Side-chain replacements in a minibinder against a cupin protein

The target is a Cupin type-2 domain-containing protein from Sordariomycetes.

Target sequence: MSQTTSVPEILSSFTEKWSPRLIASVNDHHVKVAKIDGSFIWHAHPDSEELFYLLSGKLTMEIQGEEPVVMKEGDMYVVPKGVTHKPVAENAVIMMVEREGTVNTGDQTDSERTKQVKDVRGDL

Starting binder sequence: SLIGRLNALLAEAEKYKERELVKYAMEEVRDKMAEHERAQKAKDPGSYYGDPVVQQQIVDELEQLEGVLKRPIASAKEKKAARAQ

In silico complex, binder last:
Amino acid sequence: MSQTTSVPEILSSFTEKWSPRLIASVNDHHVKVAKIDGSFIWHAHPDSEELFYLLSGKLTMEIQGEEPVVMKEGDMYVVPKGVTHKPVAENAVIMMVEREGTVNTGDQTDSERTKQVKDVRGDL
Amino acid sequence: SLIGRLNALLAEAEKYKERELVKYAMEEVRDKMAEHERAQKAKDPGSYYGDPVVQQQIVDELEQLEGVLKRPIASAKEKKAARAQ
Repeated sequence: MSQTTSVPEILSSFTEKWSPRLIASVNDHHVKVAKIDGSFIWHAHPDSEELFYLLSGKLTMEIQGEEPVVMKEGDMYVVPKGVTHKPVAENAVIMMVEREGTVNTGDQTDSERTKQVKDVRGDL
Repeated sequence: SLIGRLNALLAEAEKYKERELVKYAMEEVRDKMAEHERAQKAKDPGSYYGDPVVQQQIVDELEQLEGVLKRPIASAKEKKAARAQ
């Protein structure tokens, strides 16, 4: 049976910041949504890219040694492999696309900010 | 009371916790209720949980979470009713 995924409905079911929900798979990539506010940590993903899509709010991607990438609603930005970055948000809602198995803190192997993704694909 | 309503809502939610959205909303409610309990027991206003601003923020978040948990329960009930027909 064919069924769509309601991103607004999923977003209405949690308030946690920096706690991504896994909402779909496309081949070996995961689609996630998250609510984010404040600064994350500097990190990189040595062997993979990350797509960020800003659904609402404000997001600035600080890039090590480069000018920040300032995103507005509807902007999409792909973080290249190995690029050290820090998301800085003001009450933002994002969608992410990244390879399955990607850990939110990347190369920061002992960070308290590491968060296990909450898989809600089976809810629908 | 707010805590009483939340406990009743958690009991109802238990019937639908096979749905991940319900399960995770229940976890969020329980975690924040644990913070509320720590704030109720805090005696030092200079401590994090004794700070009146923090205590009010916890209450406000619990009020928000009441609605957050009701949403996936209602969705779960609708899906169950539709399947039974």

All structures here are computed models of binder and target together, and all binding outcomes are predictions drawn from them rather than measurements.

The first mutant changes binder E to D at position 27, in helix 2, where the glutamate only grazes target K118. The predicted verdict is greatly reduced binding. The binder cannot be placed reliably, and so marginal a contact does not explain the loss, although aspartate's poor helix propensity may contribute.

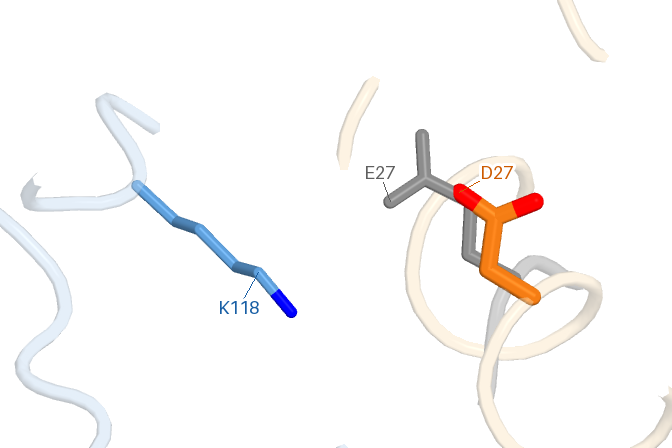
E to D at position 27 near target K118, with the old side chain gray, the new one orange and target residues blue. Throughout, dashed lines are the polar contacts of just the one model drawn; the text follows the consensus of the predictions, so the two can differ.

The same E27, at the fringe of target K118, next becomes S. If this replacement is made, binding is expected to be far poorer. Again no dependable complex emerges. Serine and aspartate are both shorter than glutamate and less favorable in a helix, so either reach or helix stability could matter.

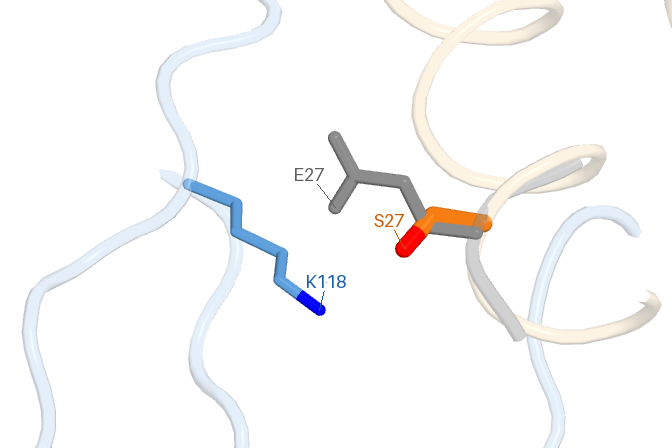
E to S at position 27, near target K118.

L to P at position 21 alters a helix 2 residue that nestles against target I10, S13, V120 and D123, with a hydrogen bond from its backbone to D123. The mutant is predicted to underperform the parent sequence badly, and its placement is uncertain. Proline lacks both leucine's reach and a backbone NH, so it probably disturbs packing and hydrogen bonding together.

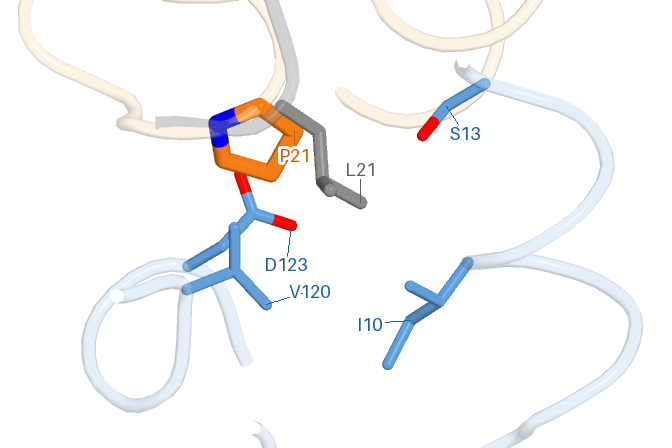
L to P at position 21, overlaid on the parent's pose, with target I10, S13, V120 and D123.

R to S at position 19 changes a binder loop residue that rests against target D123. The modeled affinity seems higher than that of the parent sequence. S19 hydrogen bonds to D123, and binder K79 gains a hydrogen bond to that residue's backbone. A small hydroxyl may suit this close approach better than a long arginine. This mutant becomes the parent sequence.

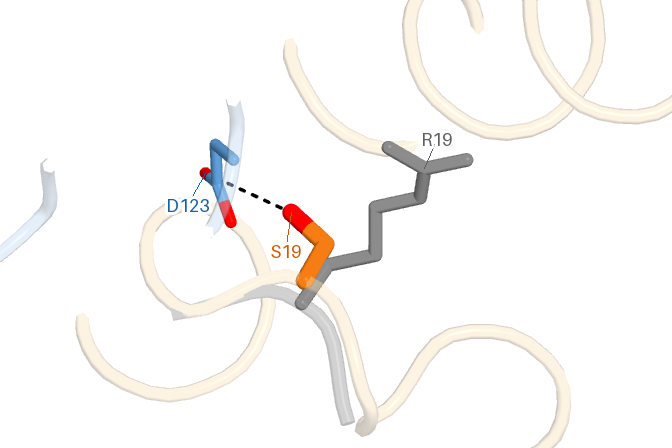
R to S at position 19, beside target D123.

The next mutant combines E to T at position 28 with S to L at position 75. Binder E28, in helix 2, lies against target F14, T15 and E16, hydrogen bonding to the T15 side chain and the backbone of T15 and E16. Binder S75, in helix 3, hydrogen bonds to target E9. The computed verdict is much weaker binding, with no trustworthy pose. Threonine may be too short to reach the target loop, and leucine has no hydroxyl, but their effects cannot be separated.

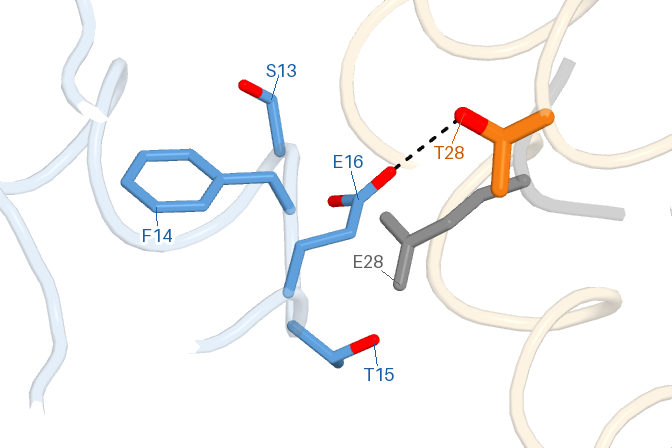
E to T at position 28, with target S13, F14, T15 and E16.

Y to N at position 24 replaces a helix 2 ring that lies on target K118 and V120. With this change, binding is predicted to be far poorer. The model finds no convincing arrangement, plausibly because a small polar amide cannot cover the valine and the aliphatic stem of the lysine.

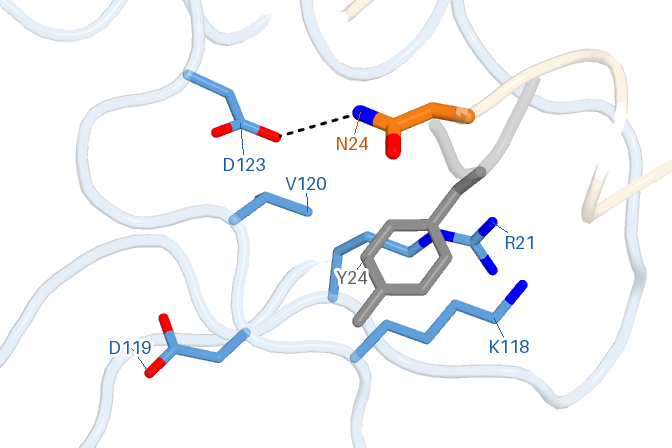
Y to N at position 24, with target R21, K118, D119, V120 and D123.

E to H at position 20 comes together with E to R at position 28. Binder E20, in helix 2, touches target V120 and hydrogen bonds through its backbone to D123, while E28 holds the target loop from F14 to E16. The pair falls far behind the parent sequence in the prediction and yields no reliable complex. Arginine might seem a natural partner for target E16, but it cannot accept hydrogen bonds as a carboxylate does. The histidine could also be responsible.

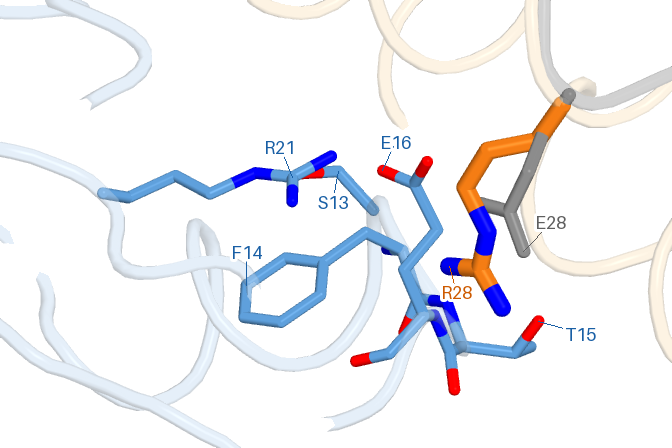
E to R at position 28, overlaid on the parent's pose, with target S13, F14, T15, E16 and R21.

Another mutant pairs Y to H at position 24 with S to T at position 75, altering the ring on target K118 and V120 and the hydroxyl bonded to target E9. Its computed affinity appears much lower than the parent's, and its binding mode is unresolved. A smaller ring or a branched residue in helix 3 could each be costly, and this pair does not tell them apart.

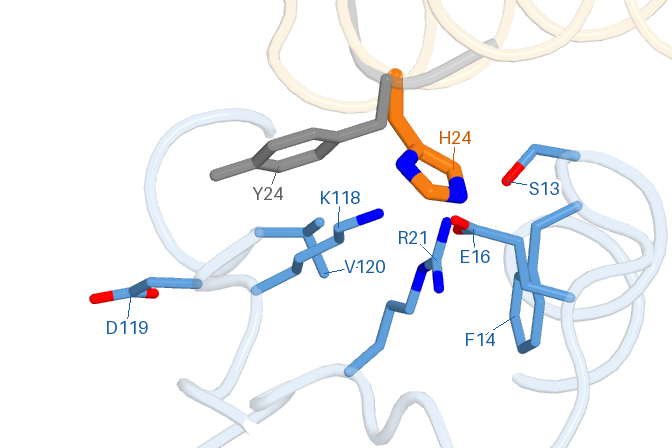
Y to H at position 24, overlaid on the parent's pose, with target residues including K118, D119 and V120.

E to K at position 20 revisits the glutamate that touches target V120 and bonds through its backbone to D123. The predicted verdict is improved binding. K20 keeps those contacts, packs against D123 and hydrogen bonds to the backbone of target R121. Binder K79 meanwhile trades its bond to the D123 backbone for packing against target L124. A positive side chain probably suits the neighborhood of acidic D123 better. K20 joins S19 in the parent sequence.

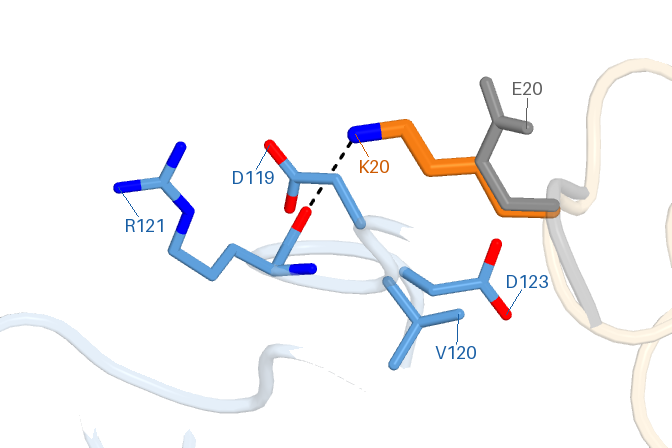
E to K at position 20, with target D119, V120, R121 and D123.

E to R at position 18 reverses the charge of a binder loop residue that just brushes target D123. If it is made, binding is expected to be comparable. R18 forms no lasting contact with the target, which suggests that positive charge in this region does little unless it reaches a partner. The parent sequence keeps E18.

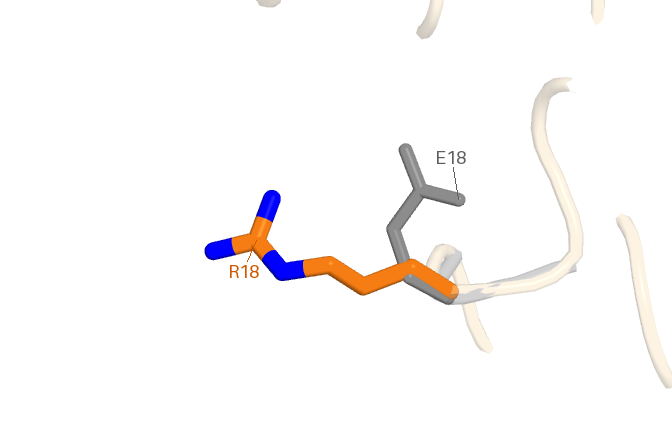
E to R at position 18, with no target residue near enough to draw.

E to Q at position 28 removes the charge from the side chain that bonds to target T15 and the backbone of T15 and E16, close to E16's own negative charge. This mutant is predicted to trail the parent sequence by a wide margin. Q28 still bonds to T15 and touches E16, but the bond to the E16 backbone and the packing on T15 are gone, and binder V68 loses target F14. The loop probably offers backbone NH groups that favor a carboxylate, despite the like charge nearby.

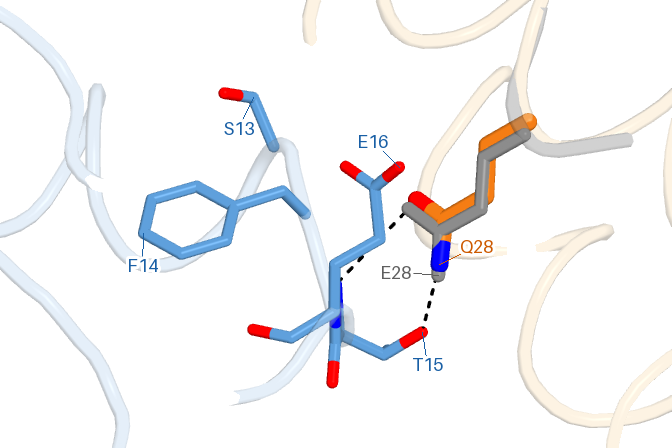
E to Q at position 28, with target S13, F14, T15 and E16.

Y to H at position 24 now accompanies R to G at position 71. The tyrosine covers target K118 and V120, and the arginine, in helix 3, leans on target S12 and hydrogen bonds to its backbone. Modeled affinity looks far lower than the parent's. H24 touches only K118, and G71 has no stable partner. Either loss could matter, and glycine may also loosen the helix.

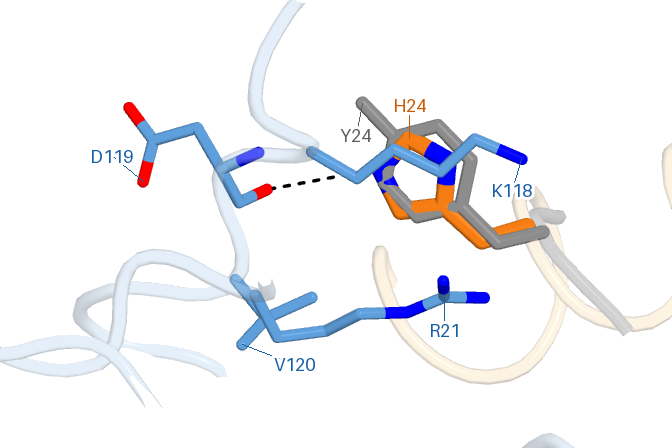
Y to H at position 24 in the double mutant, with target R21, K118, D119 and V120.

Y to H at position 24 is then made alone, again replacing the ring over target K118 and V120. The computed verdict is sharply reduced binding. H24 retains K118 but loses V120, so this replacement is damaging by itself. Histidine is probably too small and polar to span both residues.

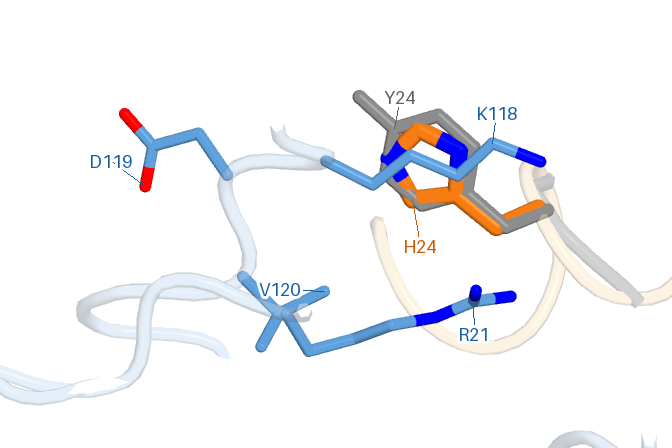
Y to H at position 24 alone, with target R21, K118, D119 and V120.

Y to E at position 24 puts an acid where the ring meets target K118 and V120. With glutamate there, binding is expected to be much poorer. E24 packs against K118 and forms a salt bridge with it, yet leaves V120 uncovered. Taken with asparagine and histidine, this suggests that broad packing matters more here than charge pairing.

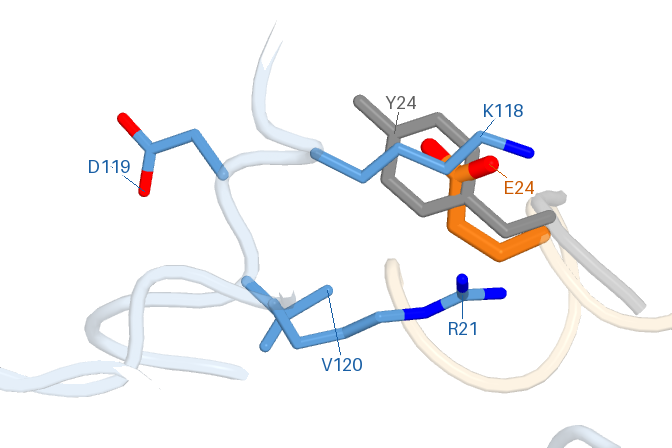
Y to E at position 24, with target R21, K118, D119 and V120.

In helix 3, E to H at position 61 is combined with P to V at position 72. The glutamate has no persistent target contact, and the proline only skims target S13. The mutant is predicted to outperform the parent sequence. H61 hydrogen bonds to target T15 and V72 packs against S13, although binder V68 and R71 lose their packing on target F14 and S12, respectively. The new contacts may help, as may removing a proline from a helix, but neither replacement can be credited alone. Both are carried forward.

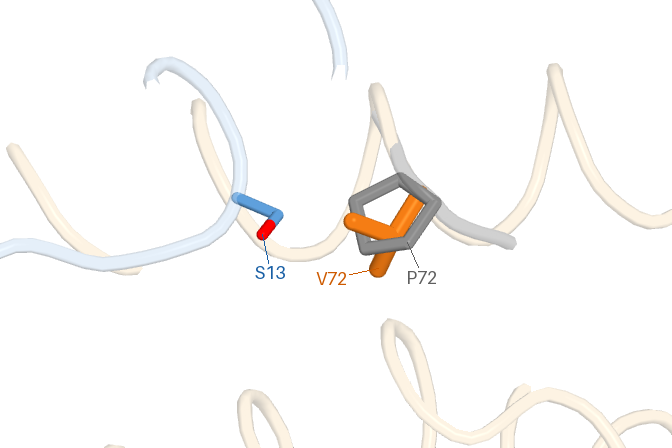
P to V at position 72, beside target S13.

K to P at position 23 affects a helix 2 residue with no regular partner on the target. Computed affinity seems about the same as the parent's. P23 also stays clear of the target. Elsewhere, binder Y24 gains a hydrogen bond to the backbone of target D119 and binder E27 a salt bridge with target K118, while binder K79 loses a bond to the backbone of target L124. These shifts may offset each other, and proline is often tolerated near the start of a helix. The parent sequence keeps K23.

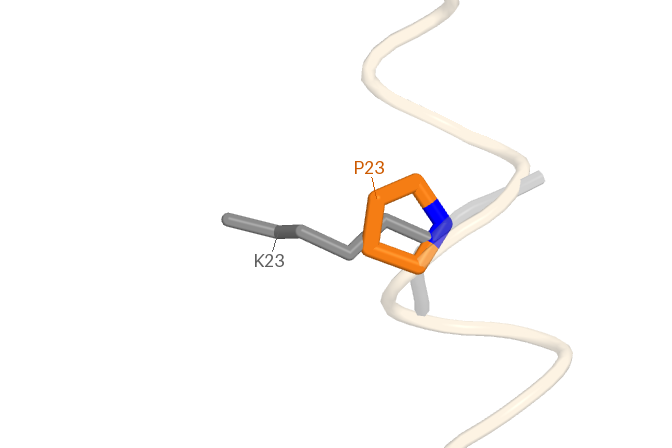
K to P at position 23, with no target residue near enough to draw.

L to N at position 21 replaces the leucine that now sits among target E9, I10, S13 and V120. The predicted verdict is reduced binding. N21 touches and hydrogen bonds to target S13 and D123 but gives up E9, I10 and V120, and binder K20 loses its bond to the backbone of target R121. The added polar contacts apparently do not repay the lost nonpolar packing.

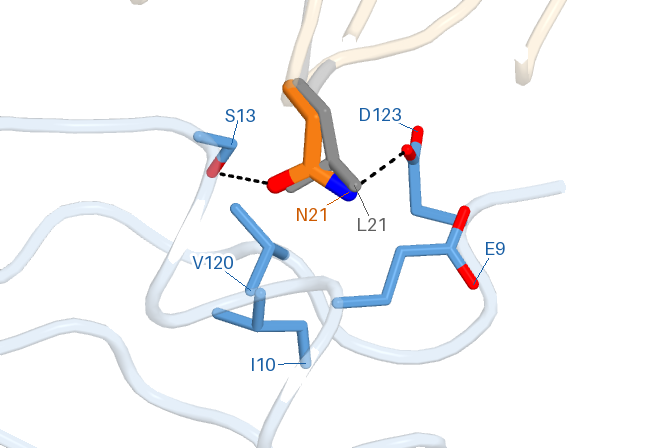
L to N at position 21, with target E9, I10, S13, V120 and D123.

V to L at position 68 enlarges a helix 3 side chain resting on target S13. If this replacement is made, binding is expected to be similar. L68 reaches target F14 as well as S13, but binder L65 loses target T15, binder K79 loses its bond to the backbone of target L124, and binder D31 comes near the like charge of target E16. Gains and losses probably cancel, and V68 stays.

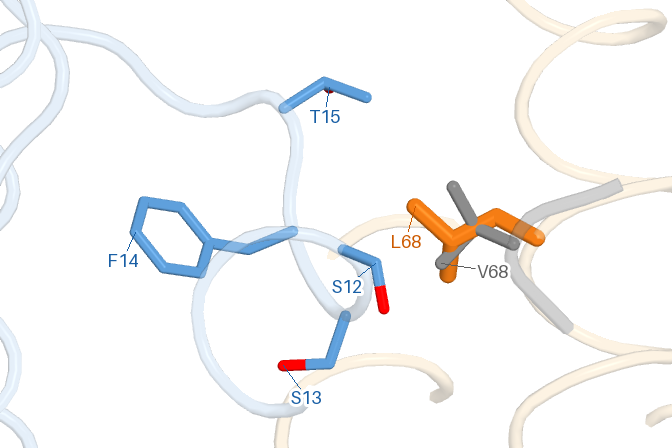
V to L at position 68, with target S12, S13, F14 and T15.

The best design overall carries R to S at position 19, E to K at position 20, E to H at position 61 and P to V at position 72. It is predicted to bind far better than the starting sequence, and its interface is modeled with confidence.

Final binder sequence: SLIGRLNALLAEAEKYKESKLVKYAMEEVRDKMAEHERAQKAKDPGSYYGDPVVQQQIVDHLEQLEGVLKRVIASAKEKKAARAQ

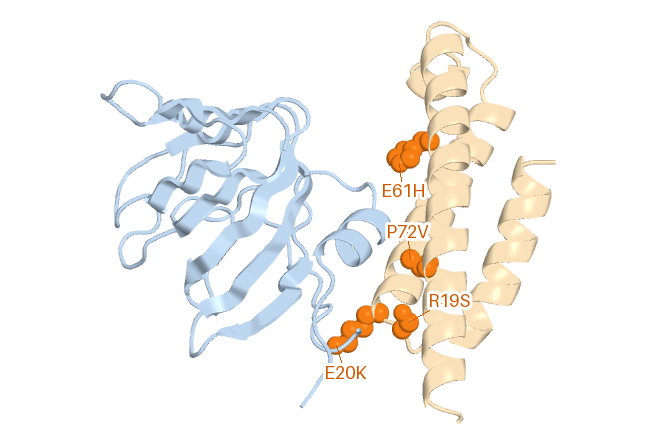
The whole final complex, with the target pale blue, the binder pale orange and side chains that differ from the start as orange spheres.

The predictions favor a binder that engages both the target stretch from E9 to E16 and the tail from K118 to L124. Helix 2 carries much of this interface, with a nonpolar leucine at position 21 joining target I10 and V120, a large aromatic ring at 24 spanning target K118 and V120, and a glutamate at 28 bonding to the target loop at T15 and E16. Glutamate is also preferred to aspartate or serine at binder position 27, for reasons the contacts leave open. Near target D123, the models favor a small hydroxyl at binder position 19 and a lysine at 20.

Along helix 3, the predictions favor histidine at 61 and valine at 72 as a pair, facing target T15 and S13, and accept either valine or leucine at 68. Binder R71 and S75 hydrogen bond to target S12 and E9, though neither is tested alone. The changes to avoid, by these predictions, are proline or a small polar residue at binder position 21, a smaller or charged side chain at 24, a shortened one at 27 and loss of the carboxylate at 28. At 21 and 24, a new hydrogen bond or salt bridge is not expected to make up for lost nonpolar packing.